Designing a nanobody against a Rhizobium BON domain protein

The target was a BON domain-containing protein from an unclassified Rhizobium.

Target sequence: MVQLFQILTGHEDQCERGHSQSSMRAAIESALSADPDLDCTEITVTMLGQYAVLEGFAHSAGDIVRAMMIAEDVVGQGNVQSRMLRR

Starting nanobody, numbered sequentially along the chain: QVQLVESGGGLVQAGGSLTLSCVASGRTDDLFRVGWFRQAPGKEREFVAAIYWAVGYTNYADSVKGRFTISRDDAKNTVYLQMNSLKPEETAVYYCAAVDETFARFIPGSADYWGQGTQVTVSS

Here is the predicted structure of the unmutated complex.
């Protein structure tokens, strides 16, 4: 579901450091931190327009997928890419 | 590389149930996500459900949550879509699709492999 993300991207003046992108990044980071079974300390969230990119490290393939699903819940299915590695 | 073959489509009355199957063959060990899209006449392909191949986590379009279930039989390299309480507006060609990389978005424009589709028709 991407309808929430489309609504939230109304702040198009991103040259001002992307307040709507900053809000979306913060929402993803908050959701990752709230998950008691996920160590997100080495996961970095970068916003590219309406898409989120997760980078860094996770402990398992399961943790990578868990982080992706948490981010998809915020920005919508299909709006998350993973560049995370297992460590 | 990977071939996907759907089966199980057909005609069903509203409120009925149907199970679709997608058999994956070829180099299936590297698959990341497998799932279903559907295309109703005159509409774009839309996401229905997906399963993360190795870990088994699932996600669904909001319109089908609670009625559809995606699952995998690892021994048969087969993904199932159990569709319950079917509605006439769910009449569509259902496509199995897959990606084999984590950076690939699971959307029609980025899926690496597609089946030929199976018709589901839900009559009133």
């Amino acid at each position: 579901m991407v309808q929430l993300f489309q609504i939230l991207t109304g702040h198009e003046d991103q040259c001002e450091r992307g307040h709507s992108q900053s809000s979306m990044r913060a929402a993803i980071e908050s959701a990752l931190s709230a998950d008691p079974d996920l160590d997100c300390t080495e996961i970095t969230v970068t916003m590219l327009g309406q898409y989120a990119v997760l980078e860094g490290f996770a402990h398992s393939a399961g943790d990578i997928v868990r982080a992706m699903m948490i981010a998809e819940d915020v920005v919508g299915q299909g709006n998350v890419q993973s560049r995370m590695l297992r460590r | 590389q990977v071939q996907l073959v759907e089966s199980g489509g057909g005609l069903v009355q509203a409120g009925g149930s149907l199970t679709l199957s997608c058999v994956a063959s070829g180099r299936t060990d590297d698959l990341f996500r497998v799932g279903w899209f559907r295309q109703a006449p005159g509409k774009e392909r839309e996401f229905v459900a997906a399963i993360y191949w190795a870990v088994g986590y699932t996600n669904y379009a909001d319109s089908v949550k609670g009625r559809f279930t995606i699952s995998r039989d690892d021994a048969k390299n087969t993904v199932y879509l159990q569709m319950n309480s079917l509605k006439p507006e769910e009449t569509a060609v259902y496509y199995c699709a897959a990606v084999d990389e984590t950076f690939a978005r699971f959307i029609p424009g980025s899926a690496d492999y597609w089946g030929q589709g199976t018709q589901v028709t839900v009559s009133s």

No experiment stands behind the structures or binding outcomes described here; all are computed predictions.

The first mutant combined F32Q in the binder's CDR1 with F103Y in CDR3. F32 had rested against the target's helical V65, while F103 only grazed its Q81 and S82. After these edits, the binder showed a predicted loss in affinity relative to the starting design, which remained the current lead. It could not be placed reliably on the target. Glutamine may have been too polar a partner for valine, but the two edits could not be separated.

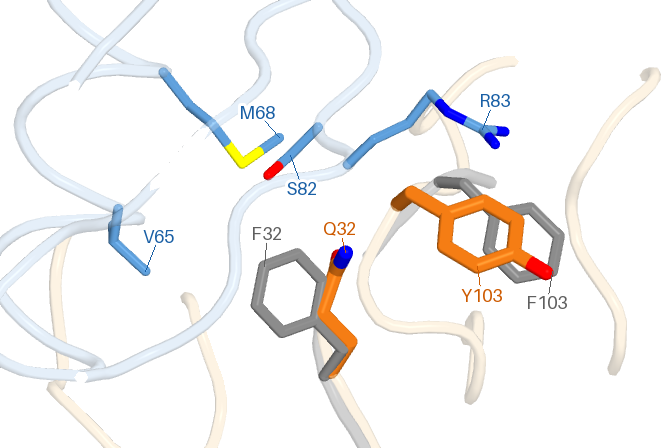
F32Q and F103Y near target V65, M68, S82 and R83, with old side chains gray, new ones orange and target residues blue. Here and below, any dashes link polar atoms that lie close in one sampled model; the description keeps to bonds found in a majority of the models.

The next mutant paired F32L, again opposite target V65, with I107S in CDR3, where isoleucine had brushed target G78. Against the current lead, the pair was predicted to leave a far poorer binder, and it was dropped. No dependable complex emerged. Both edits shrank hydrophobic side chains, which may have cost buried surface.

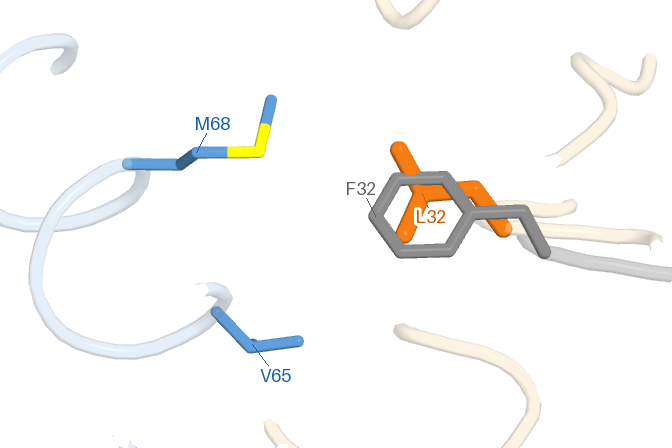
F32L beside target V65 and M68.

Y52L changed a CDR2 tyrosine that lay across the target's V65 and M69. Owing to this edit alone, the modelled complex weakened greatly, and the tyrosine was kept. The binding position became uncertain, suggesting that branched leucine could not stand in for a flat, hydroxyl-bearing ring against this helix.

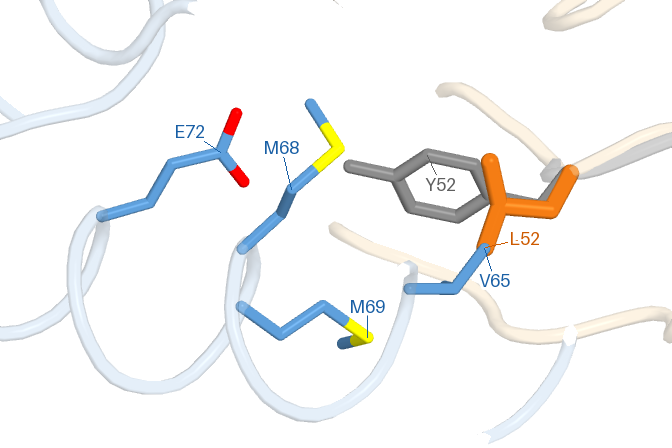
Y52L beside target V65, M68, M69 and E72.

F103V replaced the CDR3 ring that had only skimmed the target's Q81 and S82. The predicted affinity exceeded that of the current lead, and this mutant took its place. The backbone of V103 formed a hydrogen bond to target Q81. Valine favors an extended backbone, and its smaller size probably let the loop settle against the target's strand.

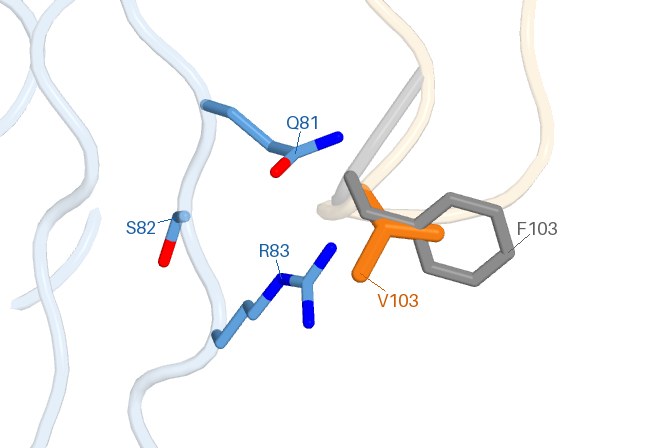
F103V beside target Q81, S82 and R83.

T102S and R105Y came together in CDR3. T102 had hydrogen-bonded to the backbone of target S82, while R105 lay against target Y51 and bonded to the backbone of G78. With both edits, the nanobody was likely a better binder, and it became the current lead. S102 kept the bonds and nestled against S82. Y105 covered the target's Y51, N79, V80 and Q81 and hydrogen-bonded to Q81. Elsewhere, binder F106 traded its backbone bond to target Q77 for one to G78, N59 reached target M69, and I107 reached Y51. A ring plausibly covered the strand better than arginine had, though neither edit was tested alone.

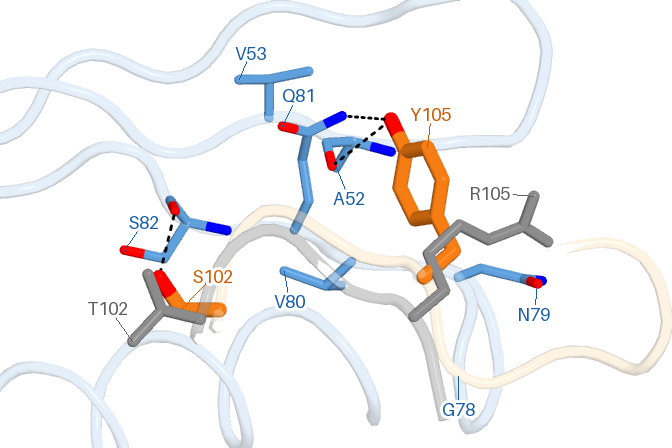
T102S and R105Y near target G78, N79, V80, Q81 and S82.

Another mutant combined Y52I, S102R and F106Y. In the current lead, Y52 touched the target's V65, M68 and M69 and hydrogen-bonded to E72, while S102 and F106 made backbone bonds to target S82 and G78. Carrying these edits, the binder formed a far weaker predicted interaction, and all were discarded. No trustworthy arrangement was found. Isoleucine could not bond to E72, and arginine may have crowded the strand.

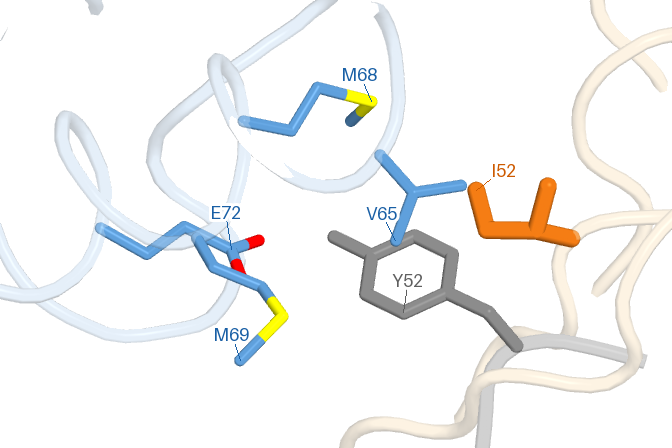
Y52I beside target V65, M68, M69 and E72.

S102W and Y105S altered the serine bonded to target S82 and the tyrosine spread over target Y51 and N79 to Q81. After these edits, the binder showed a large predicted loss in affinity, and the current lead stood. Its placement was unresolved. Adding bulk at a close backbone contact and removing a broad ring could each have disturbed CDR3.

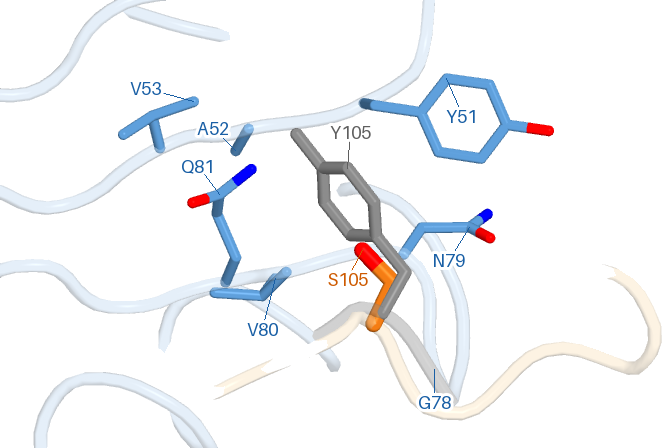
Y105S near target Y51, G78, N79, V80 and Q81.

V55R, V103I and F106Y followed. V55 in CDR2 had touched the target's A61 and V65, V103 now leaned on its R83, and F106 bonded to the backbone of G78. Against the current lead, the trio was predicted to leave a much poorer binder and was set aside. No clear binding mode remained. Arginine might have been repelled by nearby target R66, but all three edits added bulk and none was isolated.

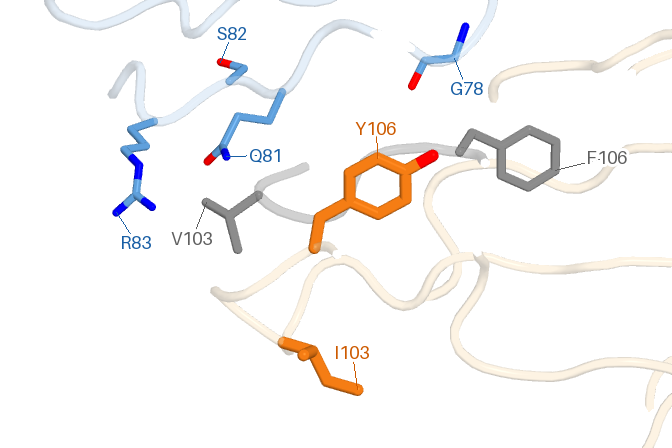
V103I and F106Y near target G78, Q81, S82 and R83.

W53V replaced a CDR2 tryptophan that had no consistent contact with the target. Owing to this edit, the modelled complex weakened sharply, so W53 stayed. The mutant had no reliable position on the target. Contacts did not explain this; the tryptophan may have supported the binder's own loops.

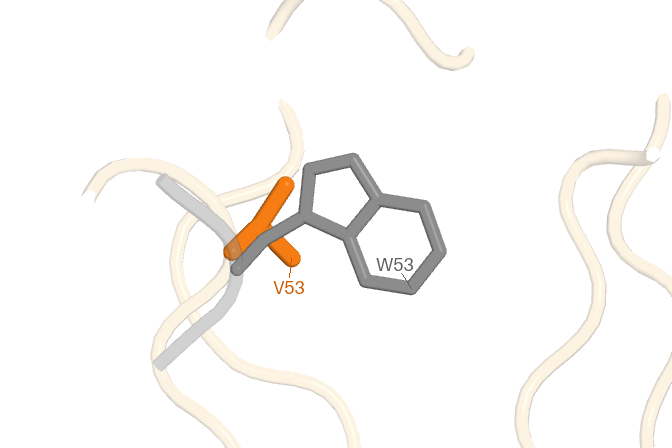
W53V, with no target residue close enough to be drawn.

F32L returned, this time with S102Y. F32 now lay against target M68, and S102 still bonded to S82. The predicted affinity trailed that of the current lead by a wide margin, and neither edit was kept. The complex was poorly defined. As before, a lost ring at 32 or added bulk at 102 could have been responsible.

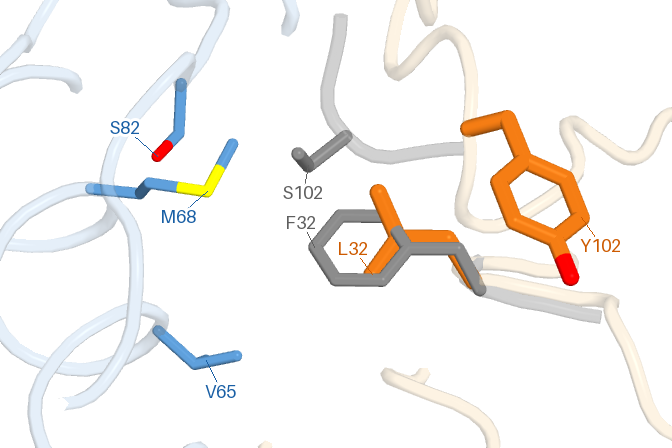
F32L and S102Y near target V65, M68 and S82.

R33E and Y105F changed the CDR1 arginine that formed a salt bridge with target E72 and the tyrosine that covered the strand and bonded to Q81. The result was likely a far poorer binder than the current lead, and it was rejected. No convincing complex was obtained. Glutamate facing E72 would turn attraction into repulsion, making charge reversal the more probable cause.

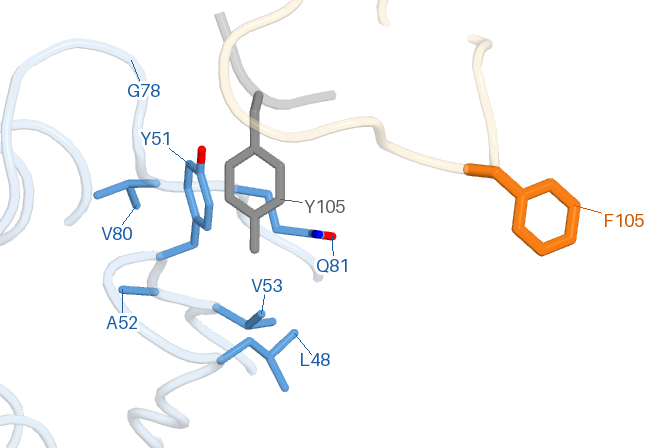
Y105F near target Y51, G78, V80 and Q81.

The next mutant held F32Y, Y57F and V103A. F32 had touched target M68, Y57 in CDR2 had touched V65 and M69, and V103 had touched R83. Carrying these edits, the binder formed a much weaker predicted interaction, leaving the current lead in place. Its orientation was uncertain. A hydroxyl near methionine or the loss of valine's branching may have hurt, but the cause was not established.

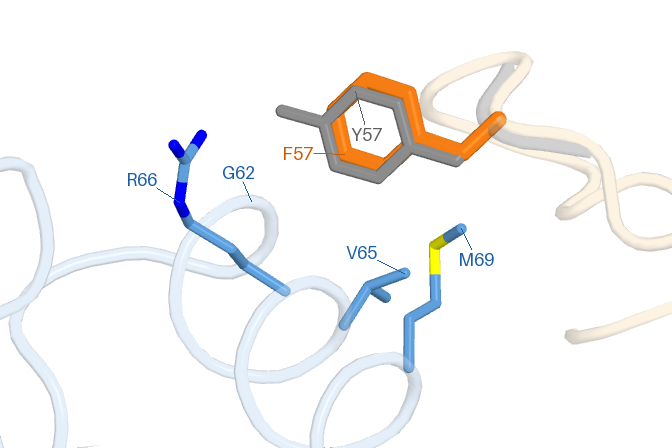
Y57F near target G62, V65, R66 and M69.

Y52S, Y105F and I107V were then combined. Y52 had spanned the target's V65, M68, M69 and E72, Y105 had covered its strand, and I107 had touched its Y51 and G78. After these edits, the binder showed a predicted gain in affinity and became the current lead. It also shifted on the target. S52 and V107 made only glancing contacts, while F105 lay over target G78, V80 and Q81. Binder R33 gained contact with V65 and M69, F32 moved from M68 to A61, and V55 left A61 and V65. Small serine may have made room for a rearrangement that leucine and isoleucine had not allowed, although the accompanying edits could also have driven it.

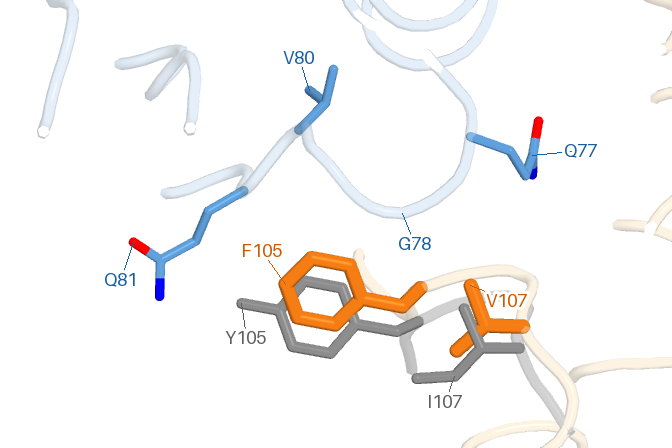
Y105F and I107V near target Q77, G78, V80 and Q81.

F32I and T58I changed the ring now resting on target A61 and V65 and a CDR2 threonine that grazed target M69 and D73. Against the current lead, they were predicted to leave a far poorer binder and were dropped. No dependable fit was found. Isoleucine may have covered the helix less well at 32, or suited the acidic neighborhood of 58 poorly.

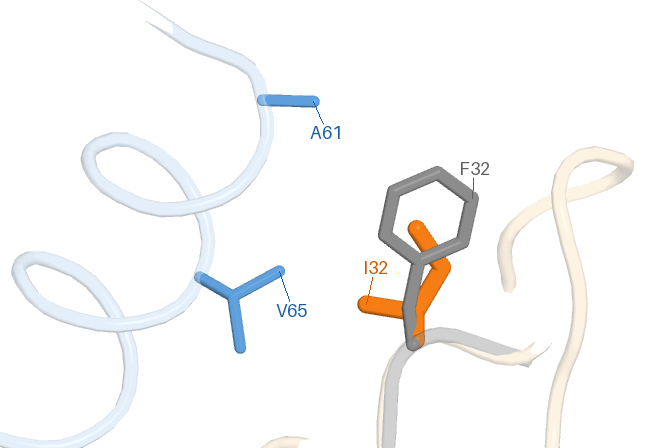
F32I beside target A61 and V65.

R33W came with S102D. R33 had lain along target V65 and M69 while pairing with E72, and S102 now sat against target A61 and I64. Owing to these edits, the modelled complex weakened severely, and the current lead was retained. The binder had no well-defined position. Tryptophan could not keep the salt bridge, and aspartate probably put a charge against a nonpolar patch.

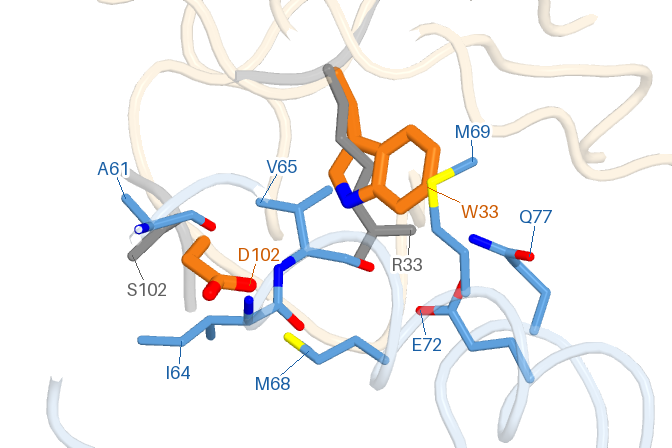
R33W and S102D near target A61, I64, V65, M69 and E72.

V55Q and Y57F both fell in CDR2. V55 had only brushed target R66, while Y57 lay against R66, M69 and I70. The affinity predicted for this pair exceeded that of the current lead, and both edits were carried forward. Q55 reached target G62 and R66 and hydrogen-bonded to D63 and R66, while F57 kept the tyrosine's partners. An amide can both donate and accept hydrogen bonds, so it suited neighboring acidic and basic residues. The new contacts pointed toward Q55, though it was never tested alone.

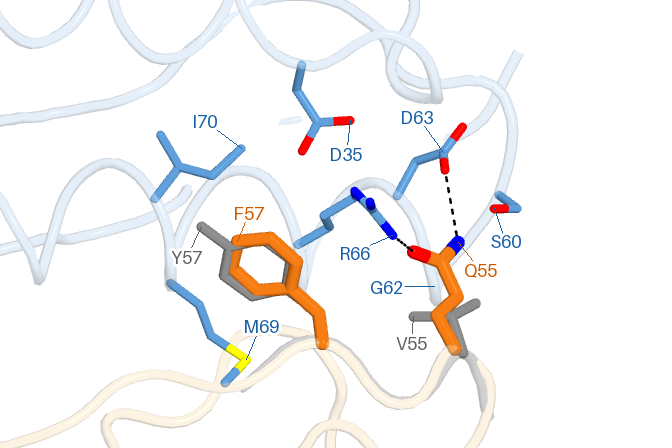
V55Q and Y57F near target G62, D63, R66, M69 and I70.

N59I, S102G and F105Y were tried together. N59 in CDR2 had hydrogen-bonded to target E72 and the backbone of M69, S102 had touched A61, and F105 had covered G78, V80 and Q81. This mutant was likely a far poorer binder than the current lead and was not kept. It could not be positioned with confidence. Isoleucine could not make asparagine's side-chain bonds, and glycine may have loosened CDR3; tyrosine at 105 had been accommodated before the shift.

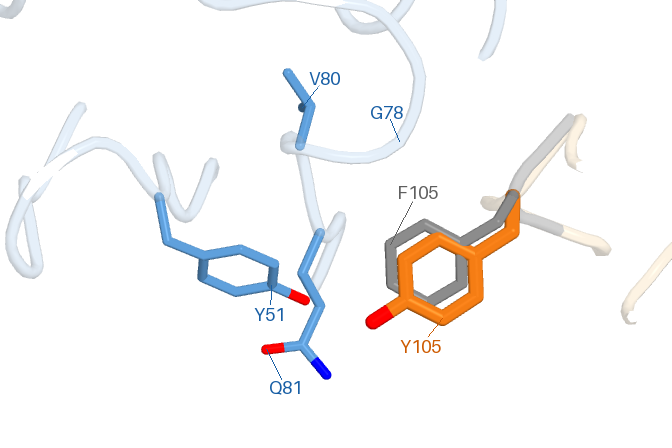
F105Y near target Y51, G78, V80 and Q81.

The best design overall was therefore the mutant that introduced V55Q and Y57F. It differed from the start by Y52S, V55Q, Y57F, T102S, F103V, R105F and I107V, and was predicted to bind far better, with a confidently modelled interface.

Final sequence: QVQLVESGGGLVQAGGSLTLSCVASGRTDDLFRVGWFRQAPGKEREFVAAISWAQGFTNYADSVKGRFTISRDDAKNTVYLQMNSLKPEETAVYYCAAVDESVAFFVPGSADYWGQGTQVTVSS

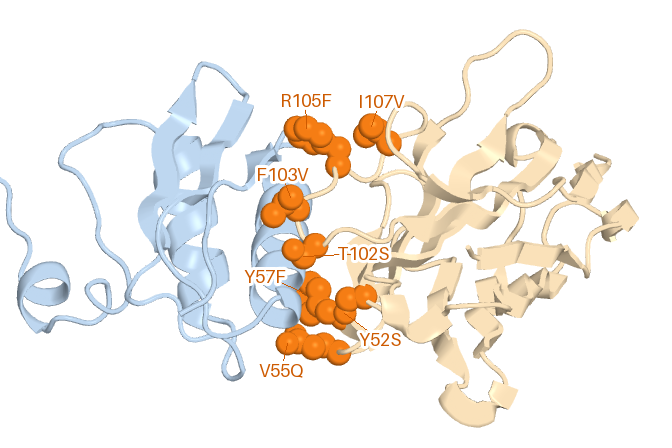
The whole final complex, with the target pale blue, the binder pale orange and side chains that differ from the start shown as orange spheres.

Taken together, the predictions favored a binder that covered the target's helix from A61 to E72 and its adjoining stretch from Q77 to S82. On the helix, they favored phenylalanine at binder position 32 over A61 and V65, and a ring at 57 over R66, M69 and I70. Polar partners bordered this packing: R33 and N59 for target E72, and Q55 for target D63 and R66. In CDR3, they favored small serine at 102, valine at 103 and an aromatic ring at 105 over target V80 and Q81, while binder F47, F106 and V107 met target Q77.

The predictions disfavored leucine at 52, where tyrosine and later serine were accommodated, and valine in place of W53, even though that tryptophan made no steady target contact. Every mutant that replaced F32 or R33, put a bulky or charged residue at 102, or carried F106Y also fared worse. Those warnings were less certain because they came from combined edits, and Y105F and Y57F each appeared in both a rejected mutant and a retained one.